# Fitting a helical minibinder to the acetyltransferase YiaC

The surface this binder covers on YiaC, a peptidyl-lysine N-acetyltransferase from Clostridiaceae, has two main parts. Helices present a mixture of aromatic, aliphatic and polar side chains, while neighbouring strands offer more aromatic rings, bordered by charged loops.

Target sequence: MLIKKEFVYEHLEELAKIWLETNIQAHHFIVEQYWQSNIELVKKALPDAMIFCQGEKDIKGFLGVSDGFIHGLFVKKEFQRMGIGKALIEEAKQYFDTLSLCVYTKNSNAVAFYQNMGFEIQKQSVQKETGEQEYSMIYRKK

Starting binder sequence: SIEELAARAERLLERLKERLGPSAGPGRIILYRLSSLYSRAKASGDPEAYRELIRELEELLERYER

Here is the predicted structure of the unmutated complex.
Amino acid sequence: MLIKKEFVYEHLEELAKIWLETNIQAHHFIVEQYWQSNIELVKKALPDAMIFCQGEKDIKGFLGVSDGFIHGLFVKKEFQRMGIGKALIEEAKQYFDTLSLCVYTKNSNAVAFYQNMGFEIQKQSVQKETGEQEYSMIYRKK
Amino acid sequence: SIEELAARAERLLERLKERLGPSAGPGRIILYRLSSLYSRAKASGDPEAYRELIRELEELLERYER
């Protein structure tokens, strides 16, 4: 469900922890310090994004979106493969006719997941911060 | 002048955008917040909102342009 800005502030540490742990888990090819060094900036930024959550008291996962750009989809390891990611993406599709994102090419599970959700690869480029290859992907509602 | 502050904030924001661009990392959400702060400063007309934004932009550029 799309949550209010006040709820984001109230649960900011929980959201940041999910963000950190899921990114480290998914991105073994990037040093953990990359994610750790950005967490405070992410905490400052989360309240300005549209945040879709699954779970109310114990957040199981969330999706961050701004102006149709998906910043990321973060589902706790113990709740992965239970349809939470799909549910969050389908919820965002109700608000946007076009959604876009970037994903590391080495994160093959995420690439496959987004392709299954109707996203298509638009281009490949290099992320300057890490030197890693990434895809730009887009979903357009029919 | 407030016009000079706005122009400086905009130039710094464009420089940071070139560094962080659209990416799979957190750069885009960070840029989105800073763009939001710029829009709010412009709407408010408050010089201090611009100065605070400029301070944040300068700190981040120092980090990424080392």

The binder has 66 residues in three helices, with a short loop joining the first two. All structures and outcomes here are computed rather than measured, and each edit's effect is inferred from the predicted interface. Every round applies script-chosen edits to the best design so far and is judged against that design. Edits always refer to the binder, and target residues are identified as such.

## The loop and the second helix

Round 1 pairs p.Ser23Arg with p.Ile29Ser. In the binder's loop, Ser23 rests against target Gln127, while Ile29, in the second helix, lies against target Ala45, Leu46 and His71 and makes a backbone hydrogen bond to that histidine. The pair greatly weakens predicted binding and is dropped. The variant cannot be placed reliably on the target, so there are no new contacts to read. Losing a hydrophobic anchor and crowding the loop are both plausible causes.

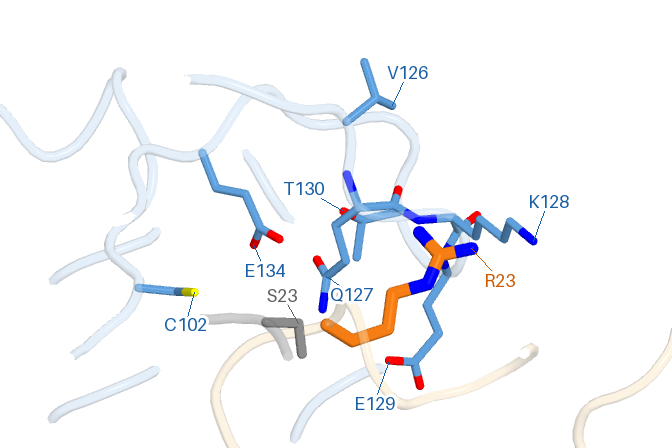
The p.Ser23Arg edit, laid onto the earlier design's pose, with the old side chain gray, the new one orange and target residues, including Gln127, Lys128 and Glu134, blue. Here and below, any dashes link polar atoms that lie close in one sampled model; the description keeps to bonds found in a majority of the models.

Round 2 tries p.Pro22Gln, at a loop proline that only grazes target Cys102 and Glu134. The complex is predicted to form about as readily, so the starting design stays. Glutamine brushes target Glu134, and some contacts elsewhere lapse, including binder Arg40's salt bridge to target Asp48. The loop apparently does not depend on proline's rigidity here.

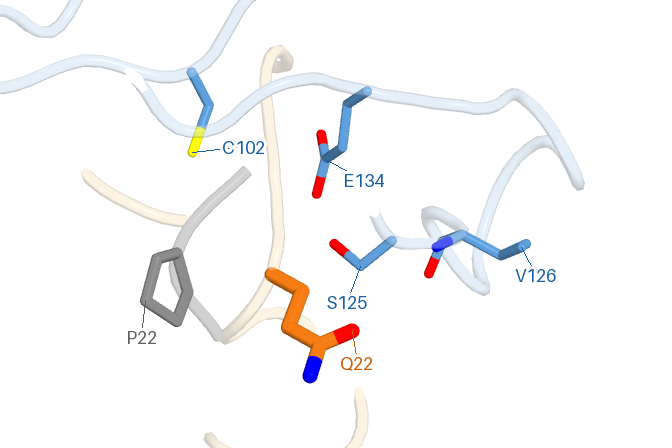
The p.Pro22Gln edit beside target Cys102, Ser125, Val126 and Glu134.

Round 3 combines p.Ala24Ile and p.Tyr32Gln. Loop residue Ala24 nestles against target Cys102, Val103 and Tyr104, its backbone bonded to target Glu134; the second helix's Tyr32 covers target Asp48 and Ser66. In a word, the prediction is worse, and by a wide margin, so neither edit is kept. Isoleucine retains alanine's contacts, but glutamine reaches only the serine, and the binder loses its contact with target Trp19 and its backbone bond to target His71. Extra bulk at position 24 may shift the binder, though the edits cannot be separated.

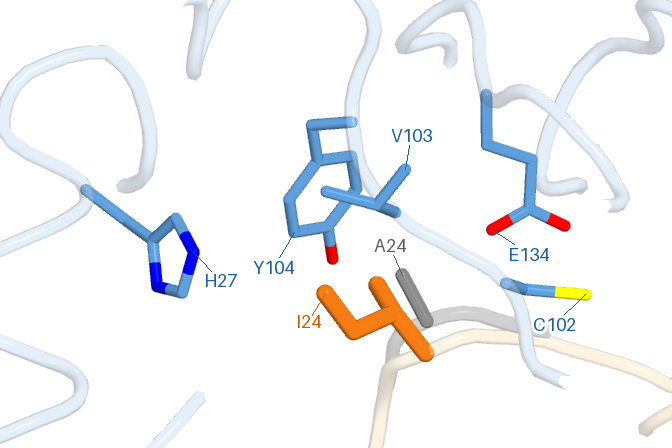
The p.Ala24Ile edit among target His27, Cys102, Val103, Tyr104 and Glu134.

## Along the helical faces

Round 4 brings p.Arg19Trp and p.Ser39Arg. Arg19, in the binder's first helix, skims target Lys128, and Ser39, in the second, has no consistent partner. The variant improves predicted binding, and both edits are carried forward. Binder Trp19 settles against target Lys128, while the new arginine stays free. Binder Pro22 gains contact with target Phe69 and binder Tyr64 bonds to target Glu129, although backbone bonds to target Lys128 and His71 disappear. An aromatic ring probably suits a neighbouring lysine better than another positive charge does, but the credit belongs to the pair.

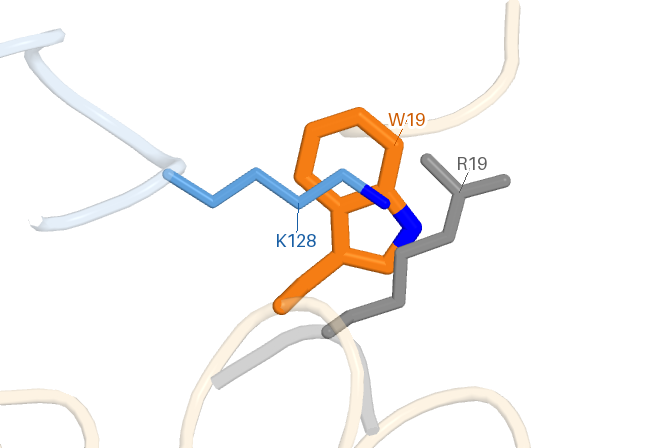
The p.Arg19Trp edit beside target Lys128.

Round 5 tests p.Tyr32Asn with p.Leu60Tyr. Binder Tyr32 now leans on target Ser66, and Leu60, in the third helix, just reaches target Leu41. These edits weaken predicted binding and are set aside. Asparagine hydrogen-bonds to target Ser66 and the backbone of target Asp48, and the new tyrosine rests on target Leu41. These apparent gains do not explain the loss, a reminder that added contacts need not make a better interface.

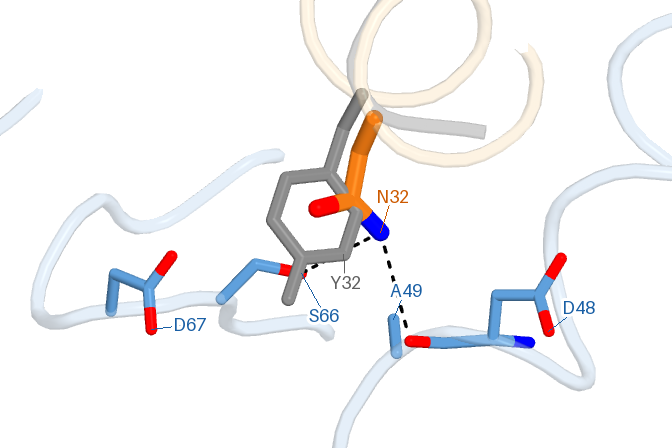
The p.Tyr32Asn edit near target Asp48, Ala49, Ser66 and Asp67.

Round 6 makes one edit, p.Arg28Ser, where the second helix lays an arginine across target Phe69 and His71. The complex is predicted to form more readily, and this becomes the best design so far. Serine keeps the phenylalanine contact and hydrogen-bonds to the histidine, while binder Ile29 regains its backbone bond to that same histidine. A short polar side chain probably lets the helix sit more comfortably against the target's strand.

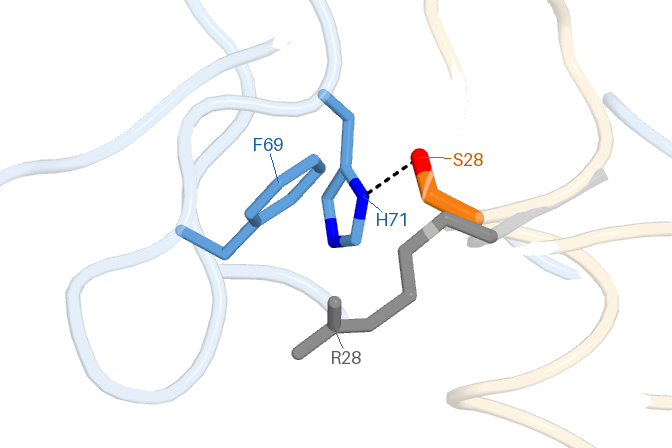
The p.Arg28Ser edit beside target Phe69 and His71.

Round 7 joins p.Tyr32Ala to p.Arg33Ser. The tyrosine contacts target Asp48 and Ser66, and the adjacent arginine lies along target Lys44 and Ala45. The predicted effect is best summed up as neutral, and the pair is not adopted. Alanine makes only glancing contact, while serine touches target Ala45 and hydrogen-bonds to target Asp48. Binder Glu56 also gains a salt bridge to target Lys44. Either the large side chains contribute little, or the new interactions make up for them.

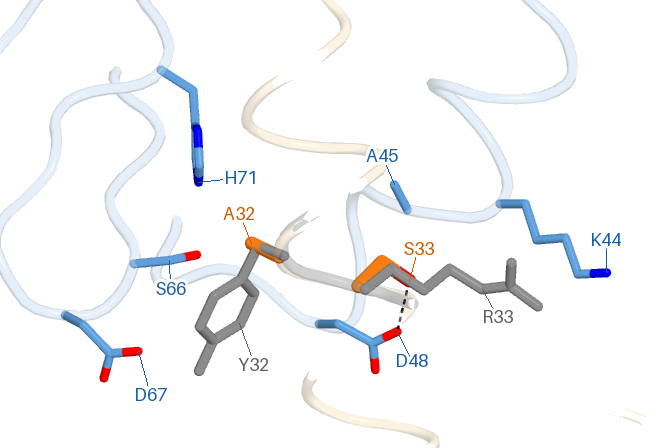
The p.Arg33Ser and p.Tyr32Ala edits near target Lys44, Ala45, Asp48, Ser66 and His71.

## The second helix and the target's aromatic patch

Round 8 applies p.Pro26Leu and p.Tyr32Asn. At the start of the second helix, binder Pro26 sits among target Trp19, Tyr34, Trp35 and Asn38; binder Tyr32 still covers target Asp48 and Ser66. The variant sharply reduces predicted binding and is discarded. Leucine keeps proline's partners, and asparagine again bonds to target Ser66 and the backbone of target Asp48, so the contacts offer little explanation. Proline's compact shape may matter, but this round cannot assign the blame.

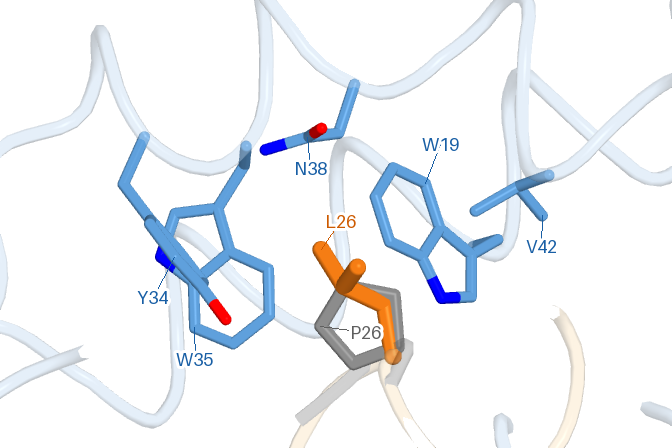
The p.Pro26Leu edit among target Trp19, Tyr34, Trp35, Asn38 and Val42.

Round 9 couples p.Arg33Ser with p.Leu37Gln, both in the second helix. The arginine runs along target Lys44 and Ala45, and the leucine makes no lasting target contact. The edits leave predicted binding about unchanged and are not kept. Serine again bonds to target Asp48, binder Glu56 again pairs with target Lys44, and glutamine finds no partner. Position 33 seems able to trade packing for polar contacts.

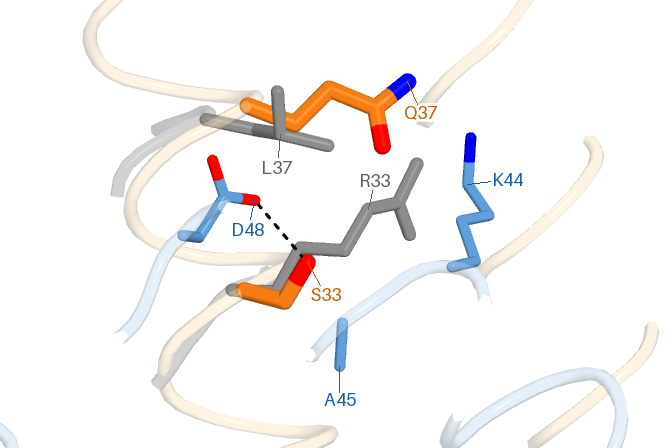
The p.Arg33Ser and p.Leu37Gln edits, shown with target Lys44, Ala45 and Asp48.

Round 10 introduces p.Gly25Lys and p.Arg63Lys. The loop glycine lightly touches target Tyr34, Trp35, His71, Tyr104 and Gln127, while the third helix's Arg63 hydrogen-bonds to target Ser37 and Asn38. The complex is predicted to form far less readily, and the edits are dropped. Binder Lys25 reaches target Asn23, His27, Trp35 and Phe74, but binder Ala24 loses target Val103 and Tyr104. Binder Lys63 bonds only to target Asn38. A long, charged side chain in glycine's tight space may displace the loop, although neither edit is tested alone.

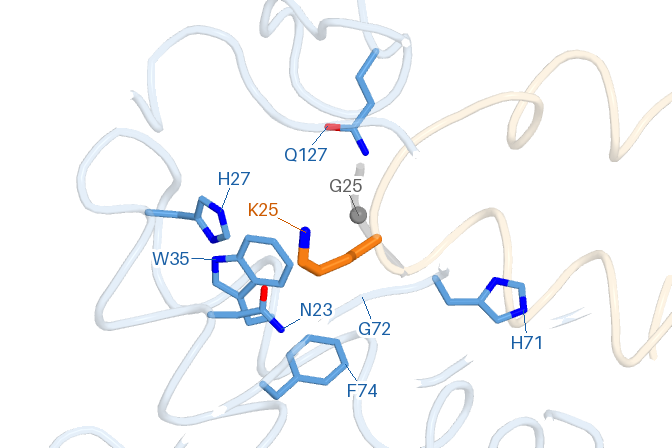
The p.Gly25Lys edit among target Asn23, His27, Trp35, His71, Phe74 and Gln127.

Round 11 tries p.Ile29Val. The isoleucine now contacts target Ala45, Leu46, Ala49 and His71. One word covers the prediction, neutral, so isoleucine stays. Valine loses target Leu46 and Ala49 but holds the other two partners and the backbone bond to the histidine. A slightly smaller hydrophobic side chain appears sufficient.

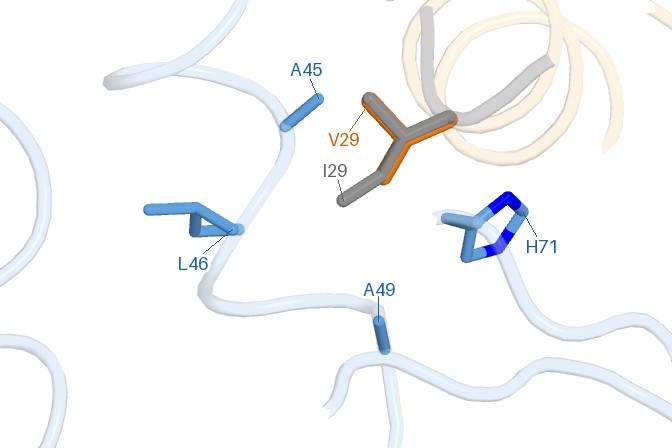
The p.Ile29Val edit beside target Ala45, Leu46, Ala49 and His71.

## Around the loop and the third helix

Round 12 combines p.Pro22Gln and p.Arg63His. The proline rests on target Phe69, and the arginine bonds to target Ser37 and Asn38. The variant does essentially nothing to predicted binding and is not adopted. Glutamine preserves the phenylalanine contact, whereas histidine has no stable hold on the target. The arginine's hydrogen bonds may be worth little, perhaps because water can replace them.

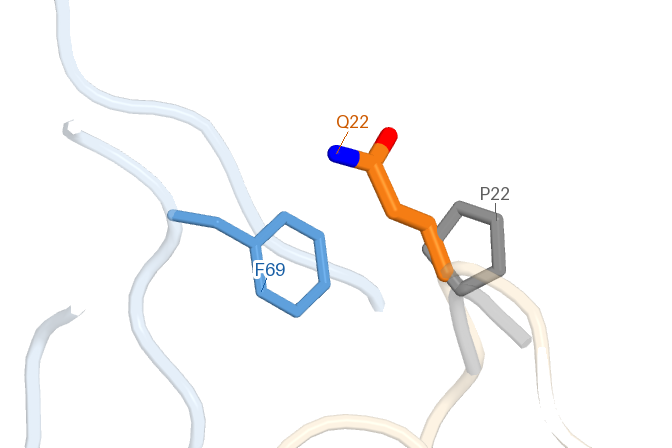
The p.Pro22Gln edit beside target Phe69.

Round 13 takes p.Pro26Leu alone, replacing the ring that sits against target Trp19, Tyr34, Trp35 and Asn38. The edit greatly weakens predicted binding, so proline stays. Leucine keeps those partners and adds target Val42, but binder Leu20 leaves target Glu129 and binder Tyr32 leaves target Asp48. This edit could therefore account for round 8 by itself. Proline probably both fits the aromatic patch and sets the geometry of the helix's first turn.

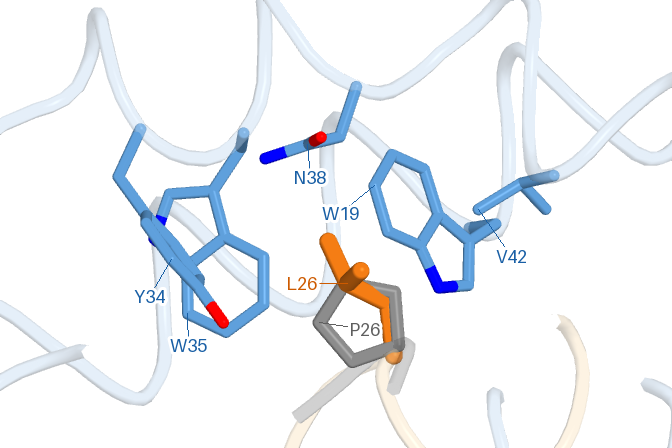
The p.Pro26Leu edit with target Trp19, Tyr34, Trp35, Asn38 and Val42.

Round 14 pairs p.Ser23Trp with p.Ile30Glu. The loop serine touches and hydrogen-bonds to target Gln127, and the second helix's Ile30 meets target Leu41. With these edits, the complex is expected to form much less readily, and both are rejected. Tryptophan lies against target Gln127 and Glu134 without the hydrogen bond, glutamate remains against the leucine, and binder Leu20 and Tyr64 lose interactions with target Glu129. Loop crowding, a charge against a hydrophobic surface, or both could be responsible.

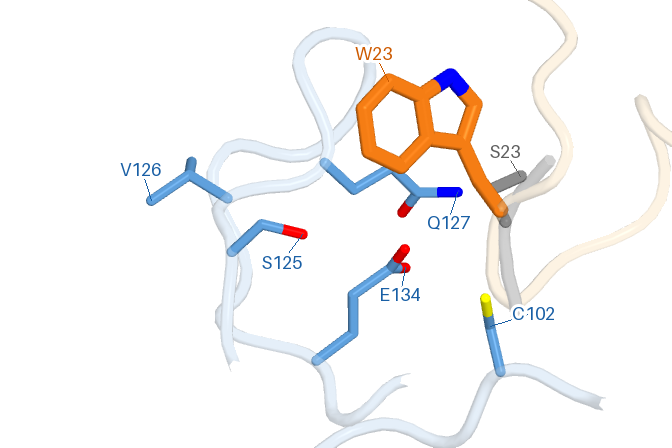
The p.Ser23Trp edit near target Cys102, Ser125, Val126, Gln127 and Glu134.

Round 15 tests p.Pro22Gln with p.Tyr64Phe. The proline contacts target Phe69, and Tyr64, in the third helix, both leans on and hydrogen-bonds to target Glu129. The computed verdict, in a word, is neutral, and the design stays as it is. Both new side chains keep their partners, although phenylalanine lacks the hydroxyl needed for the hydrogen bond. That bond appears dispensable.

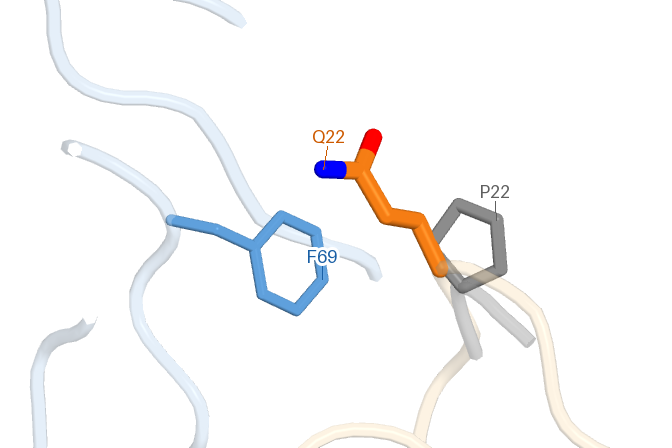
The p.Pro22Gln edit with target Phe69.

## The helical bundle and its edges

Round 16 applies p.Ile29His and p.Arg63Gln. The isoleucine fits against target Ala45, Leu46, Ala49 and His71, and the arginine bonds to target Ser37 and Asn38. The variant reduces predicted binding and is set aside. Histidine keeps isoleucine's contacts and adds a bond to the backbone of target Ala45, while glutamine has no regular partner. Since round 12 tolerates losing the arginine's bonds, a polar ring in a largely hydrophobic site is the likelier cause, though unproven.

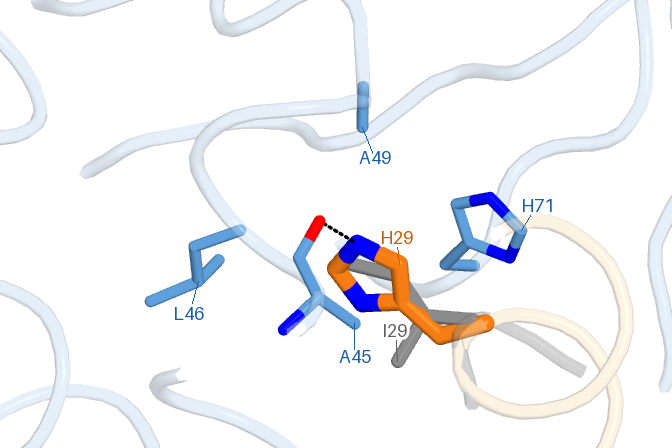
The p.Ile29His edit among target Ala45, Leu46, Ala49 and His71.

Round 17 makes p.Ala7Arg in the first helix and p.Leu34Ala in the second. Neither original residue consistently touches the target. The edits leave modelled binding much the same and are not retained. The replacements also stay clear of the target, which probably explains the small effect despite some reshuffled contacts elsewhere.

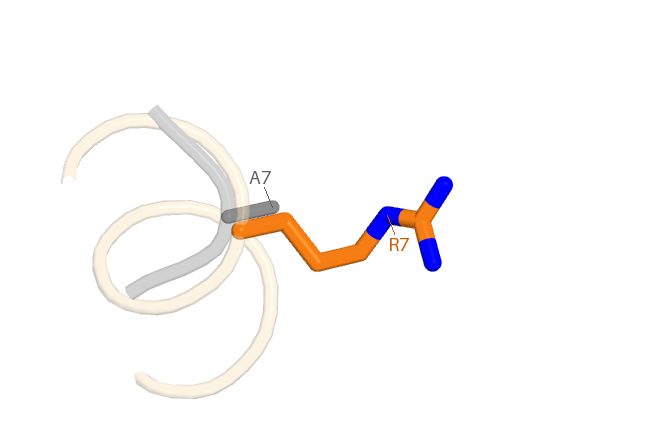
The p.Ala7Arg edit, with no target residue close enough to be drawn.

Round 18 joins p.Ile29Met to p.Arg40Lys. The isoleucine contacts target Ala45, Leu46, Ala49 and His71; farther along the same helix, the arginine forms a salt bridge with target Asp48. The complex is predicted to form about as readily, and neither edit is kept. Methionine exchanges target Ala49 for target Val42, while lysine loses the salt bridge and sits near the like-charged target Lys5. This suggests that position 29 accepts different hydrophobic shapes and that the salt bridge is not essential.

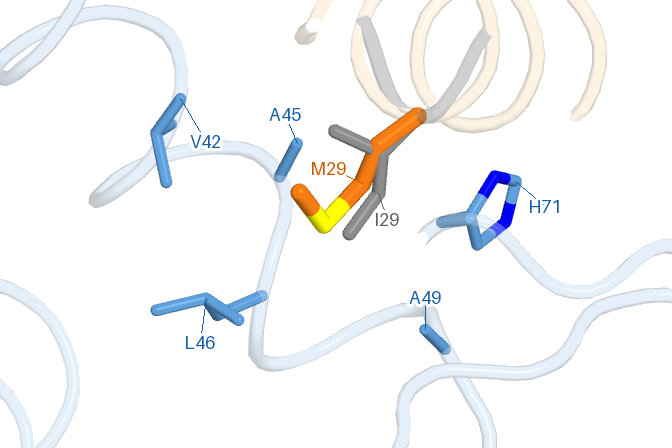
The p.Ile29Met edit among target Val42, Ala45, Leu46, Ala49 and His71.

Round 19 isolates p.Arg63His, replacing the arginine that bonds to target Ser37 and Asn38. Summed up in a word, the prediction is neutral, so arginine remains. Histidine makes no persistent target contact, and binder Leu60 settles onto target Leu41. As in round 12, the arginine's hydrogen bonds seem to add little.

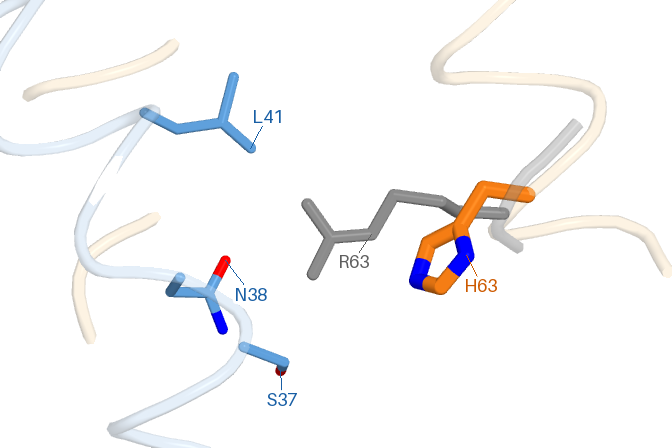
The p.Arg63His edit near target Ser37, Asn38 and Leu41.

## What YiaC wants from a binder

The best design overall comes from round 6 and carries p.Arg19Trp, p.Arg28Ser and p.Ser39Arg. It is predicted to bind better than the starting design, and its interface is modelled with confidence.

Final binder sequence: SIEELAARAERLLERLKEWLGPSAGPGSIILYRLSSLYRRAKASGDPEAYRELIRELEELLERYER

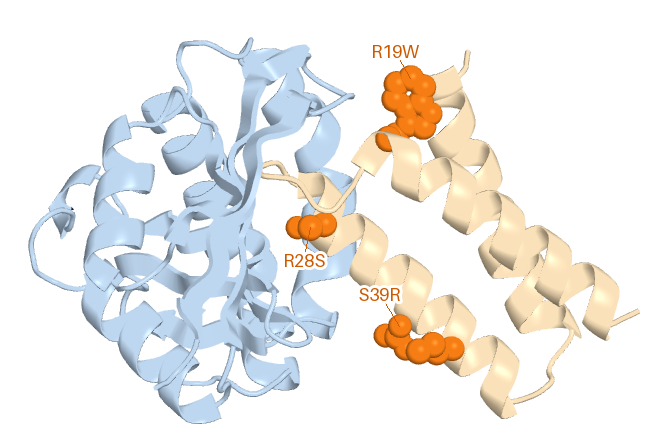
The whole final complex, with the target pale blue, the binder pale orange and side chains that differ from the start as orange spheres.

The predictions favor an interface carried by the binder's loop and the start of its second helix. The clearest evidence, from single edits, supports proline at 26 against target Trp19, Tyr34 and Trp35, and a small hydrogen-bonding serine at 28 beside target His71. Position 29 suits a hydrophobic side chain, whether isoleucine, valine or methionine, against target Ala45 and its neighbours.

Paired edits give more tentative support to small loop residues at binder Ser23, Ala24 and Gly25, and to hydrophobic binder Ile30 against target Leu41. Tryptophan at binder position 19, next to target Lys128, is favored in combination with arginine at 39.

Binder positions 22, 33, 40, 63 and 64 appear to tolerate some change, as do 7, 34 and 37, which lie off the interface. Position 32 is unresolved: alanine is tolerated in one pairing, while glutamine and asparagine occur only in pairs that fare worse. Above all, the predictions favor keeping Pro26 in the binder, avoiding bulk at positions 23 to 25, and keeping polar or charged side chains out of 29 and 30.